# Editing a nanobody against a Burkholderia MarR regulator

The target is a MarR family winged helix-turn-helix transcriptional regulator from Burkholderia, possibly just one domain of it.

Target sequence: MPAHVHGLTSARWQVLGAIAMATEAPSIPQIADAMGITRQAVLKQINVLTGDGLVDALPNPAHKRSPLYALTPRGEAAYQAVVGQWQQHVREIAGNFSSADLDAAIRVLS

Starting nanobody, numbered sequentially like the target: QVQLVESGGGLVQAGGSLRLSCAASGSISSSSIMGWYRQAPGKQRELVAAINSDGIINYADSVKGRFTLSRDNAKNTVYLQMNSLKPEDTAVYYCNVYGRISYWGQGTQVTVSS

A model of the two together, with the target as the first chain:
């Protein structure tokens, strides 16, 4: 995986991805529940992402103490760039193996 | 992509009224939150009012009772009725629409003369 382009394996990328995959802008408790980590750990990464201009913290009219987090257009672009690099990487791996090699690898990993 | 078009800003005397509108082009989520922020020179951008798809509204304390936010879901448009305007309300007013992605307008100037 081209993790080093956007820190793909880092906690920052994982939180950005959780926001990007949500159907609606999530709150910190919702992100923490989706990821199975603490709210404090989510907040730490949220502060980095907002500081980098990838995420906006916005009001939640229904629950004033639970802000919502949305991608900025720059955050959406960063997410799509990583997804595109993953898709290209997967195509390169698939193109390097025969069907027999892939079947053998699946049997070993199962 | 979503584009936001703000209108209705201008110059008004203290005690007067203005109505801002913001129309969102493109497809927005039915659960999107829409609202207005403002920024005066030398100050940070601050919330004025935001409304969710259920019609629940959060107003800044400084505008409660004077400003009314409303939403027309069929037109993807949000309105801010500003009554009893004060010189302290002078700012650039920015529309914001927020679903999975957050979009901002370019801003419209409101100037309240004493």
């Amino acid at each position: 995986m081209p993790a080093h382009v956007h820190g793909l394996t880092s906690a920052r990328w994982q939180v950005l991805g959780a926001i990007a995959m949500a159907t609606e802008a999530p709150s910190i408790p919702q992100i923490a529940d989706a990821m199975g980590i603490t709210r404090q750990a989510v907040l730490k990464q949220i502060n980095v992402l907002t500081g980098d201009g990838l995420v906006d913290a916005l009001p939640n009219p229904a629950h004033k103490r639970s802000p919502l987090y949305a991608l900025t257009p720059r955050g959406e672009a960063a997410y799509q760039a990583v997804v595109g690099q993953w898709q290209q990487h997967v195509r390169e791996i698939a193109g390097n193996f025969s069907s027999a090699d892939l079947d053998a690898a699946i049997r070993v990993l199962s | 992509q979503v584009q936001l078009v703000e209108s209705g800003g201008g110059l008004v005397q203290a005690g007067g009224s203005l109505r801002l509108s913001c129309a969102a082009s493109g497809s927005i989520s039915s659960s999107s939150i829409m609202g207005w922020y403002r920024q005066a020179p030398g100050k940070q951008r601050e919330l004025v009012a935001a409304i969710n798809s259920d019609g629940i509204i959060n107003y800044a304390d400084s505008v409660k009772g004077r400003f009314t936010l409303s939403r027309d879901n069929a037109k993807n448009t949000v309105y801010l009725q500003m009554n009893s305007l004060k010189p302290e309300d002078t700012a650039v007013y920015y529309c914001n629409v927020y679903g999975r992605i957050s979009y901002w307008g370019q801003g419209t100037q409101v100037t309240v003369s004493s």

Every structure and binding change here is computed, not measured.

## CDR2 and CDR3

The first mutant is N58→V/Y98→F/S102→T. Binder N58 rests on target P61 and Y98 on target L58, while S102 hydrogen-bonds to target D56 and L71. What verdict would you give it?

Prediction: Unfavourable; binding falls sharply. No reliable pose emerges, so the loss cannot be traced to one edit. The starting design remains the parent.

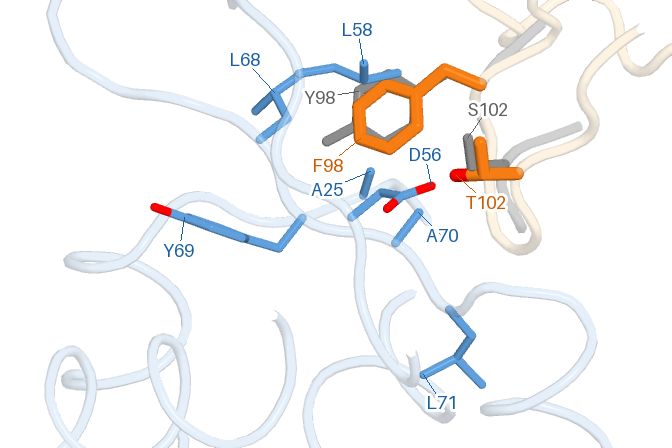
Y98→F/S102→T near target D56, L58 and L71, with old side chains gray, new ones orange and target residues blue. Here and below, any dashes link polar atoms that lie close in one sampled model; the text follows the consensus of the predictions, so the two can differ.

In N58→E/G99→S, CDR2's N58 lies against target P61, and CDR3's G99 grazes target A25 and A70. Does this undermine the parent?

Prediction: No, it builds on it. E58 keeps P61 and reaches target K64, S99 makes a backbone hydrogen bond with target A25, and binder A50 now meets target P59. An acid beside lysine and a better-anchored CDR3 could both help. This mutant becomes the parent.

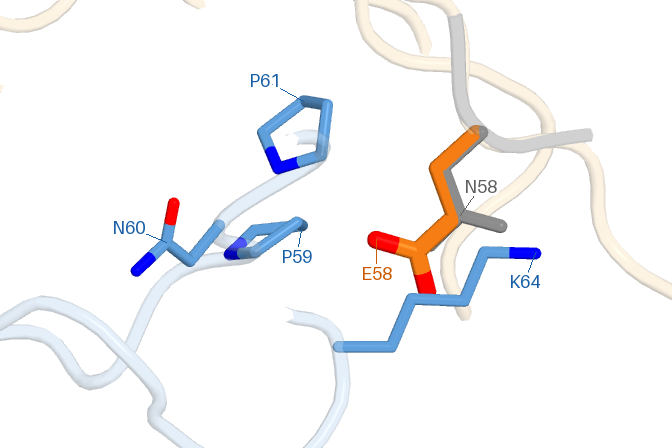
N58→E beside target P59, N60, P61 and K64.

R100→Y/I101→S/Y103→V alters CDR3. R100 bonds to the backbone at target A20 and L71 and forms a salt bridge with target E76. I101 touches target L71, P73 and E76, and Y103 covers P73. Does the change hurt binding?

Prediction: Yes, badly. The mutant has no dependable pose. Removing a charge while shrinking two hydrophobic side chains may cost too much at once.

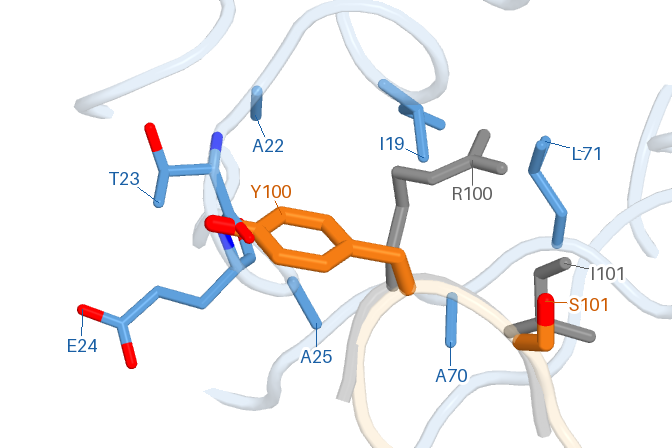
R100→Y/I101→S laid onto the parent's pose, near target A22, E24 and L71.

## The target's proline loop and nearby CDR3 contacts

Binder I33 sits on target P61, and A50 on target P59. Suppose I33→M/A50→W were introduced: what would happen?

Prediction: Binding would probably weaken greatly. W50 spans both prolines, but M33 has no stable contact, binder I56 leaves target P61 and A62, and E58 leaves P61. The large indole may push its neighbours off the loop.

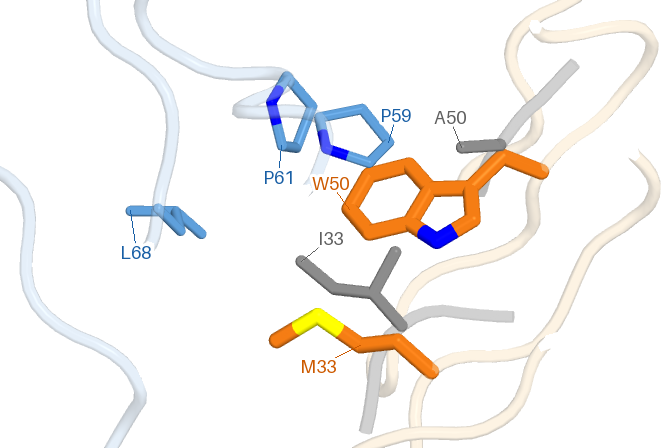
I33→M/A50→W near target P59, P61 and L68.

I56→S/Y98→N replaces I56, which covers target P61 and A62, and Y98, which in this parent both touches target L58 and hydrogen-bonds to the P59 backbone. Is it positive, negative or null for affinity?

Prediction: Strongly negative, most likely. The model cannot place this binder with confidence. Small polar side chains plausibly leave both hydrophobic patches uncovered.

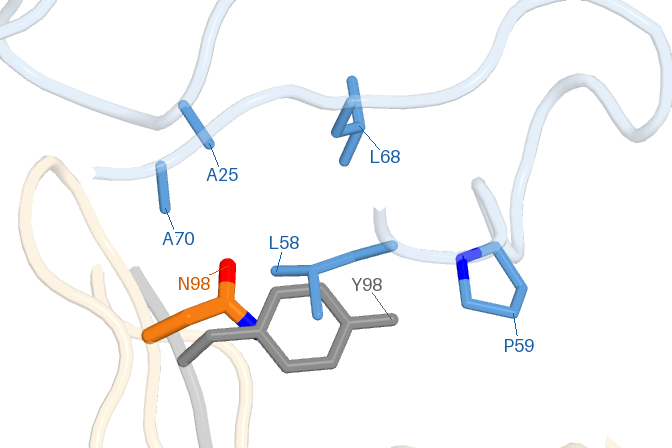
Y98→N near target L58, P59 and A70.

Next is I33→V/S99→Y/R100→I. I33 touches target P61, S99 bonds to the backbone of target A25, and R100 links target A20, L71 and E76. What is your verdict?

Prediction: Very unfavourable. No convincing complex forms, so there are no contacts to show which edit is responsible.

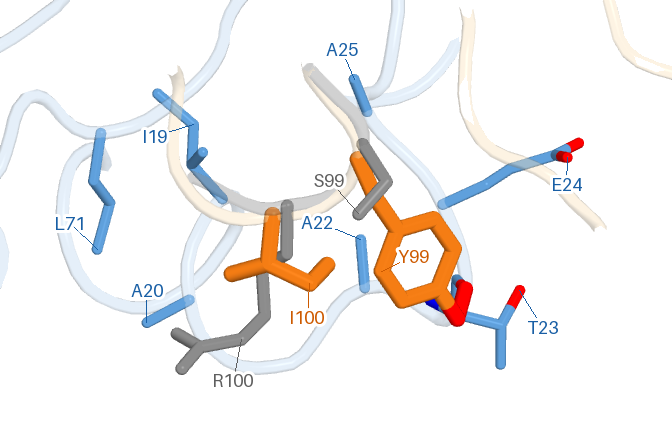
S99→Y/R100→I near target A20, A25 and L71.

I56→V/R100→M shortens the residue over target P61 and A62 and removes the charge facing target E76. Does it undermine the parent?

Prediction: Yes, severely. V56 holds only P61, and binder A50 loses target P59. M100 keeps the backbone bond to target L71 but trades A20 and E76 for contact with target E24. Thinner coverage in both regions may explain the drop.

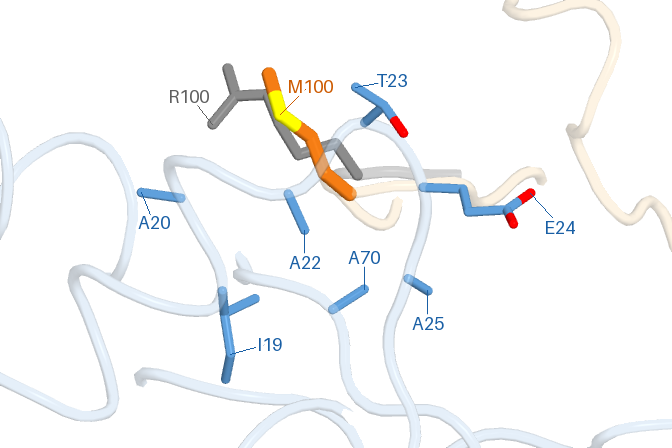
R100→M near target A20, E24 and A25.

A50→I/Y98→K changes two residues that meet target P59, A50 by packing and Y98 by a hydrogen bond. Does binding suffer?

Prediction: Yes, heavily, and no trustworthy pose remains. Isoleucine may crowd the proline, and lysine would put a charge beside hydrophobic target L58.

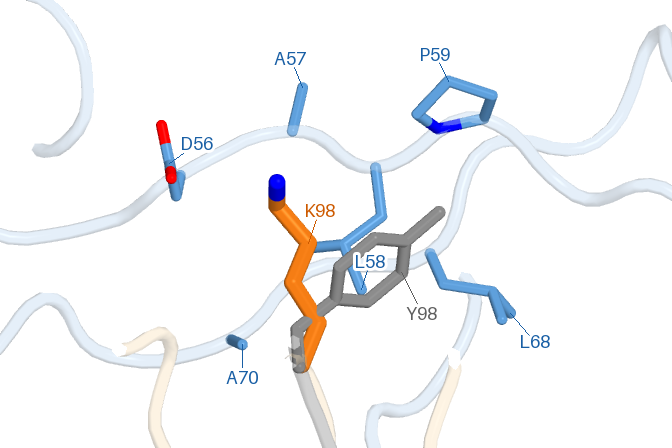
Y98→K near target D56, L58 and P59.

With I56→T/Y98→F, the residue on target P61 and A62 gains a hydroxyl, and the one on target L58 and P59 loses its own. What would happen to binding?

Prediction: It would probably weaken greatly. F98 spreads over target A25, L58, L68, Y69 and A70 but lacks the P59 bond. T56 drifts away, binder L47 and A50 lose P59, and E58 loses target K64. The extra ring contacts apparently cannot make up for releasing the loop.

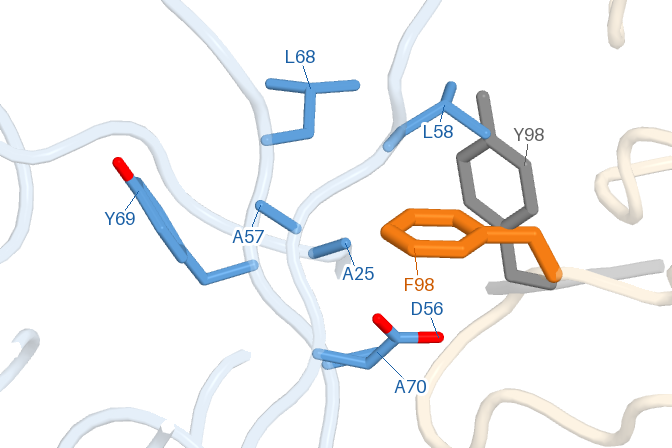
Y98→F among target A25, L58, L68, Y69 and A70.

## Binder position 57 and other contact sites

In I33→L/I57→H/I101→L, I33 lies on target P61, CDR2's I57 just brushes it, and I101 touches target L71, P73 and E76. Positive, negative or null for affinity?

Prediction: Negative, most likely. L33 and H57 behave like the residues they replace, but L101 misses P73 and binder S99 loses its bond to target A25. Leucine's different branching may shift CDR3.

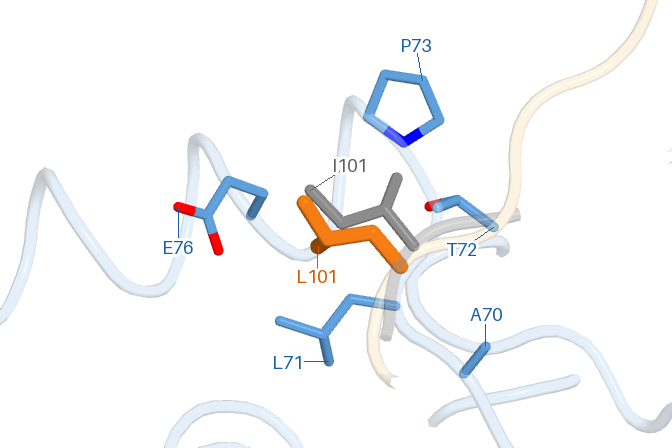
I101→L near target L71, P73 and E76.

I57→F/Y98→H puts a ring where I57 skims target P61 and a smaller ring where Y98 meets target L58 and P59. What verdict does it earn?

Prediction: Unfavourable; binding goes down. F57 reaches both prolines and binder E58 forms a salt bridge with target K64. However, H98 keeps only L58, while binder A50 and I56 come off the loop. Those losses seem to outweigh the gains.

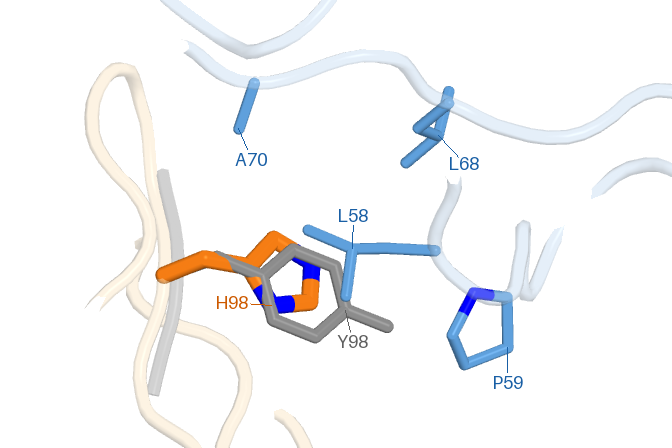
Y98→H near target L58, P59 and L68.

I57→Y/Y98→L revisits the same pair, one hardly touching target P61 and the other holding target L58 and P59. Does it undermine the parent?

Prediction: Yes, by a wide margin. Y57 finds no lasting contact, and L98 touches target A25 and L58 without bonding to P59. Binder A50, E58 and S99 lose target P59, K64 and A25 respectively. Tyrosine's hydroxyl may help keep the surrounding contacts aligned.

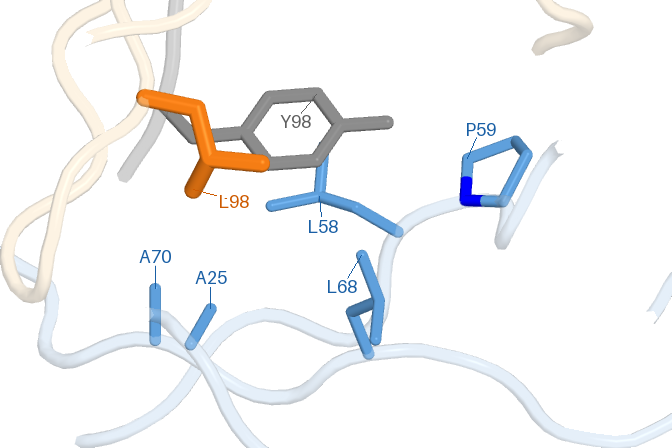
Y98→L near target A25, L58 and P59.

## CDR1 and CDR3

For S30→P/S31→N/S102→V, CDR1's S30 has no regular partner and S31 only grazes target E24 in this parent. S102 hydrogen-bonds to target D56 and pairs with the L71 backbone. Does the change hurt binding?

Prediction: No, it helps. P30 stays clear of the target, while N31 lies against E24 and hydrogen-bonds to it. V102 gives up the D56 hydrogen bond but keeps the L71 pairing and nestles among target D56, L58, A70 and T72. Valine suits both a strand-like backbone and this partly hydrophobic patch, though any of the edits may contribute. This mutant becomes the parent.

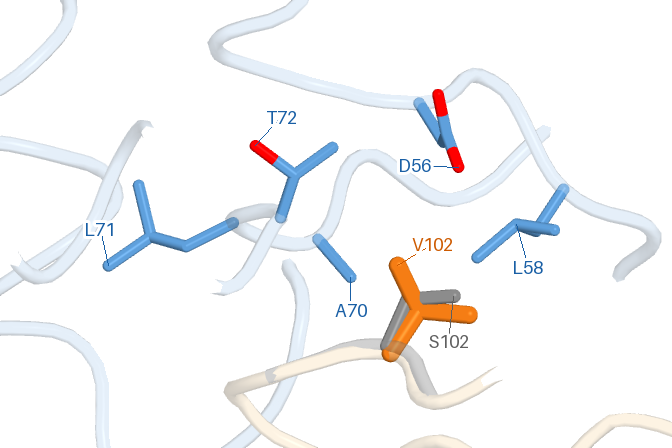
S102→V among target D56, L58, A70, L71 and T72.

I33 touches target P61, R100 links target A20, L71 and E76, and I101 now rests on L71 and E76. What would I33→M/R100→S/I101→K do?

Prediction: Binding would probably weaken. K101 takes over the E76 salt bridge but leaves L71, and S100 keeps only its L71 backbone bond. M33 moves to target L68, binder N52 picks up P61, and Y103 loses target P73. Relocating the charge seems not to repay the lost packing.

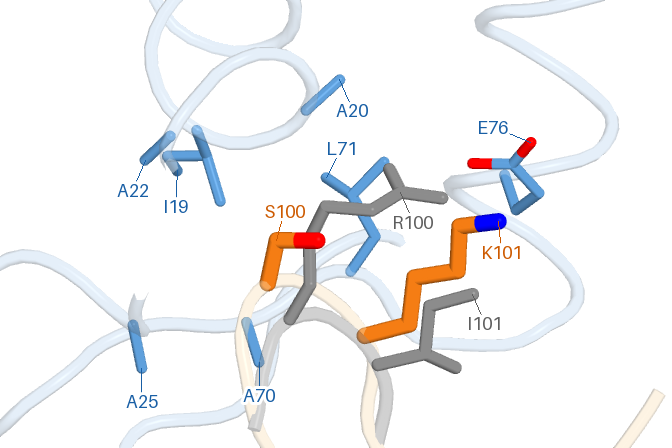
R100→S/I101→K near target A20, L71 and E76.

S99→F/R100→W places aromatics where S99 bonds to target A25 and R100 to target A20, L71 and E76. How would you rate its effect on affinity?

Prediction: Null, most likely, so the parent stays. W100 lies against A20 and E76 and retains the L71 bond, while F99 makes only glancing contacts. Binder N31 loses its bond to target E24, A50 loses target P59, and I101 loses L71. Tryptophan's broad face may compensate, which suggests the salt bridge is replaceable.

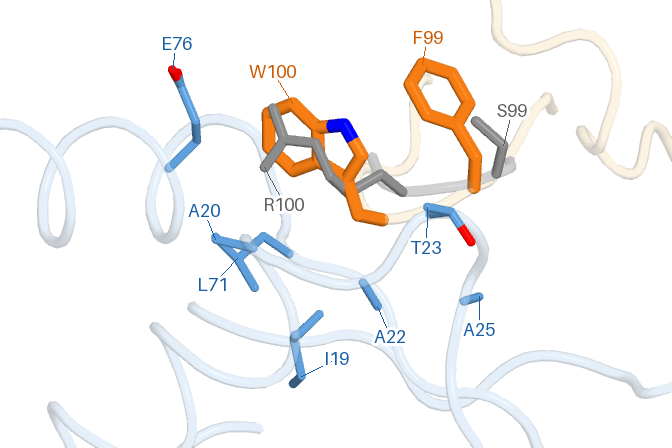
S99→F/R100→W near target A20, A25, L71 and E76.

R100→K/V102→G keeps a positive charge at the position facing target A20 and E76, and removes the side chain among target D56, L58, A70 and T72. What is the verdict?

Prediction: Unfavourable; binding drops. Both backbone bonds to target L71 survive, and binder N52 gains target P61. K100 holds A20 but not E76, and G102 leaves its patch empty. Lost packing and glycine's flexibility are plausible costs.

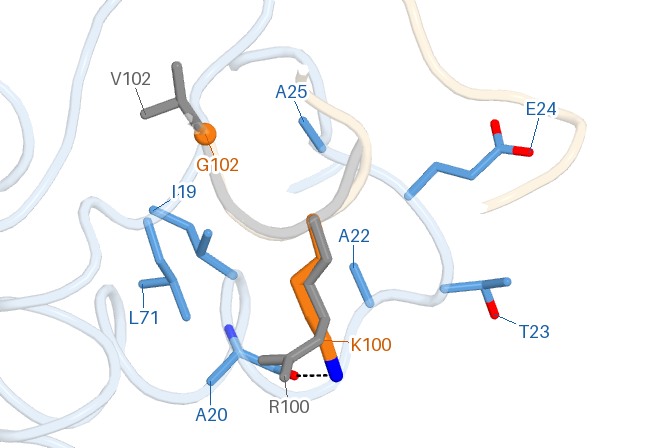
R100→K/V102→G near target A20, A22 and L71.

Y98→H/S99→A/I101→F alters the residues meeting target L58 and P59, target A25, and target L71 and E76, respectively. Does it undermine the parent?

Prediction: Yes, drastically. No credible pose is found, leaving the cause open, though the earlier mutant with H98 also fared worse.

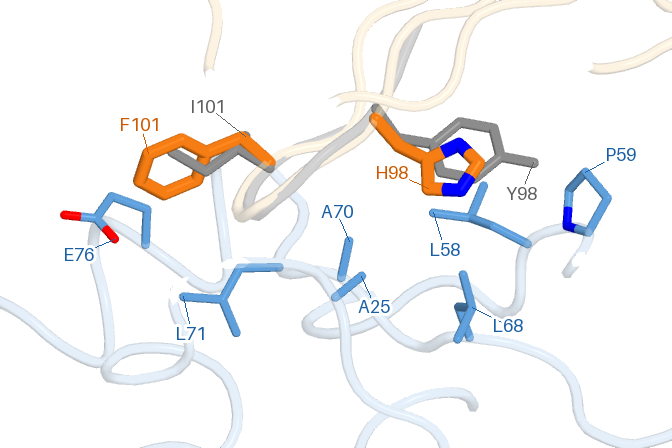
Y98→H/I101→F near target L58, P59, L71 and E76.

## CDR2 and binder position 100

A50→M/I56→M brings long, flexible side chains to where A50 meets target P59 and I56 meets target P61 and A62. Does it hurt binding?

Prediction: Yes, greatly. M50 reaches both prolines, but M56 loses its hold and binder E58 leaves target P61 and K64. As with tryptophan, bulk at position 50 may displace the rest of CDR2.

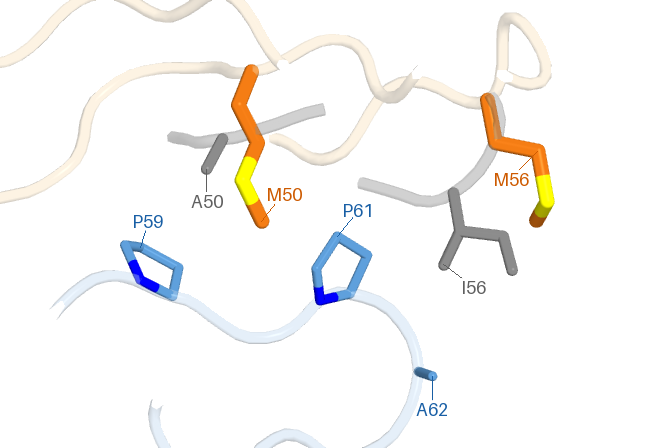
A50→M/I56→M near target P59, P61 and A62.

I56→P/R100→K changes the residue covering target P61 and A62 and the one linking target A20, L71 and E76. What would become of binding?

Prediction: Probably little change, and the parent is kept. P56 preserves both contacts, and binder N52 gains P61. K100 lacks the salt bridge but bonds to the backbone at target A20, A22 and L71. Lysine's tolerance here points to glycine as the likelier problem in R100→K/V102→G.

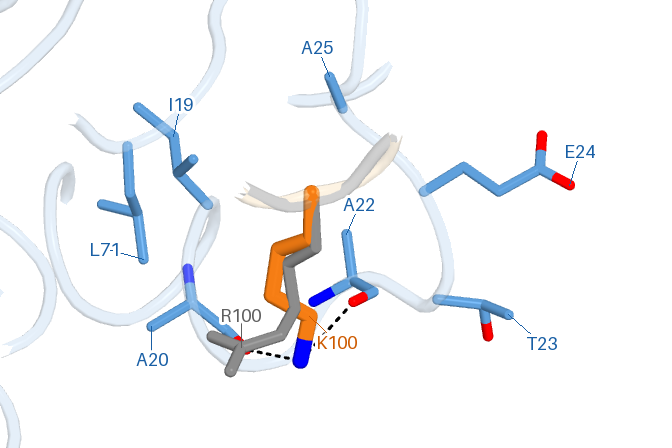
R100→K near target A20, A22 and L71.

## What this target wants

The best design carries S30→P/S31→N/N58→E/G99→S/S102→V. Its modelled interface is confident, and it is predicted to bind far better than the starting nanobody.

Final sequence: QVQLVESGGGLVQAGGSLRLSCAASGSISPNSIMGWYRQAPGKQRELVAAINSDGIIEYADSVKGRFTLSRDNAKNTVYLQMNSLKPEDTAVYYCNVYSRIVYWGQGTQVTVSS

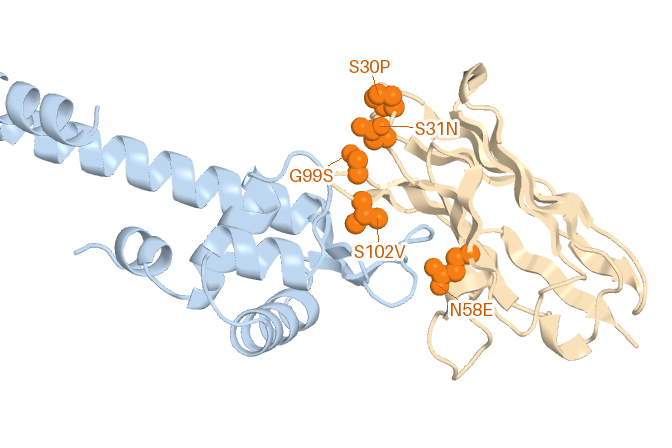
The whole final complex, with the target pale blue, the binder pale orange and side chains that differ from the start as orange spheres.

Since every mutant combines edits, single-position preferences are inferences. The predictions favour a CDR3 whose backbone pairs with target L71 through positions 100 and 102. They favour valine at 102, tyrosine at 98 to reach target L58 and P59, and isoleucine at 101. Position 100 seems to need a side chain that engages target A20, with arginine, lysine and tryptophan each working in some combination. Binder Y103 on target P73 and W104 bonding to target D56 complete this side.

Around target P59 to A62, the predictions favour close hydrophobic packing from binder I33, Y37, L47, a small A50, and isoleucine or proline at 56. Polar partners suit the edges, with binder E58 near target K64 and N31 on target E24.

The changes to avoid, by these predictions, are enlarging position 50, replacing Y98, stripping the side chain from 102, and putting a polar residue at 56. New contacts tend not to pay when they displace those already holding the proline loop.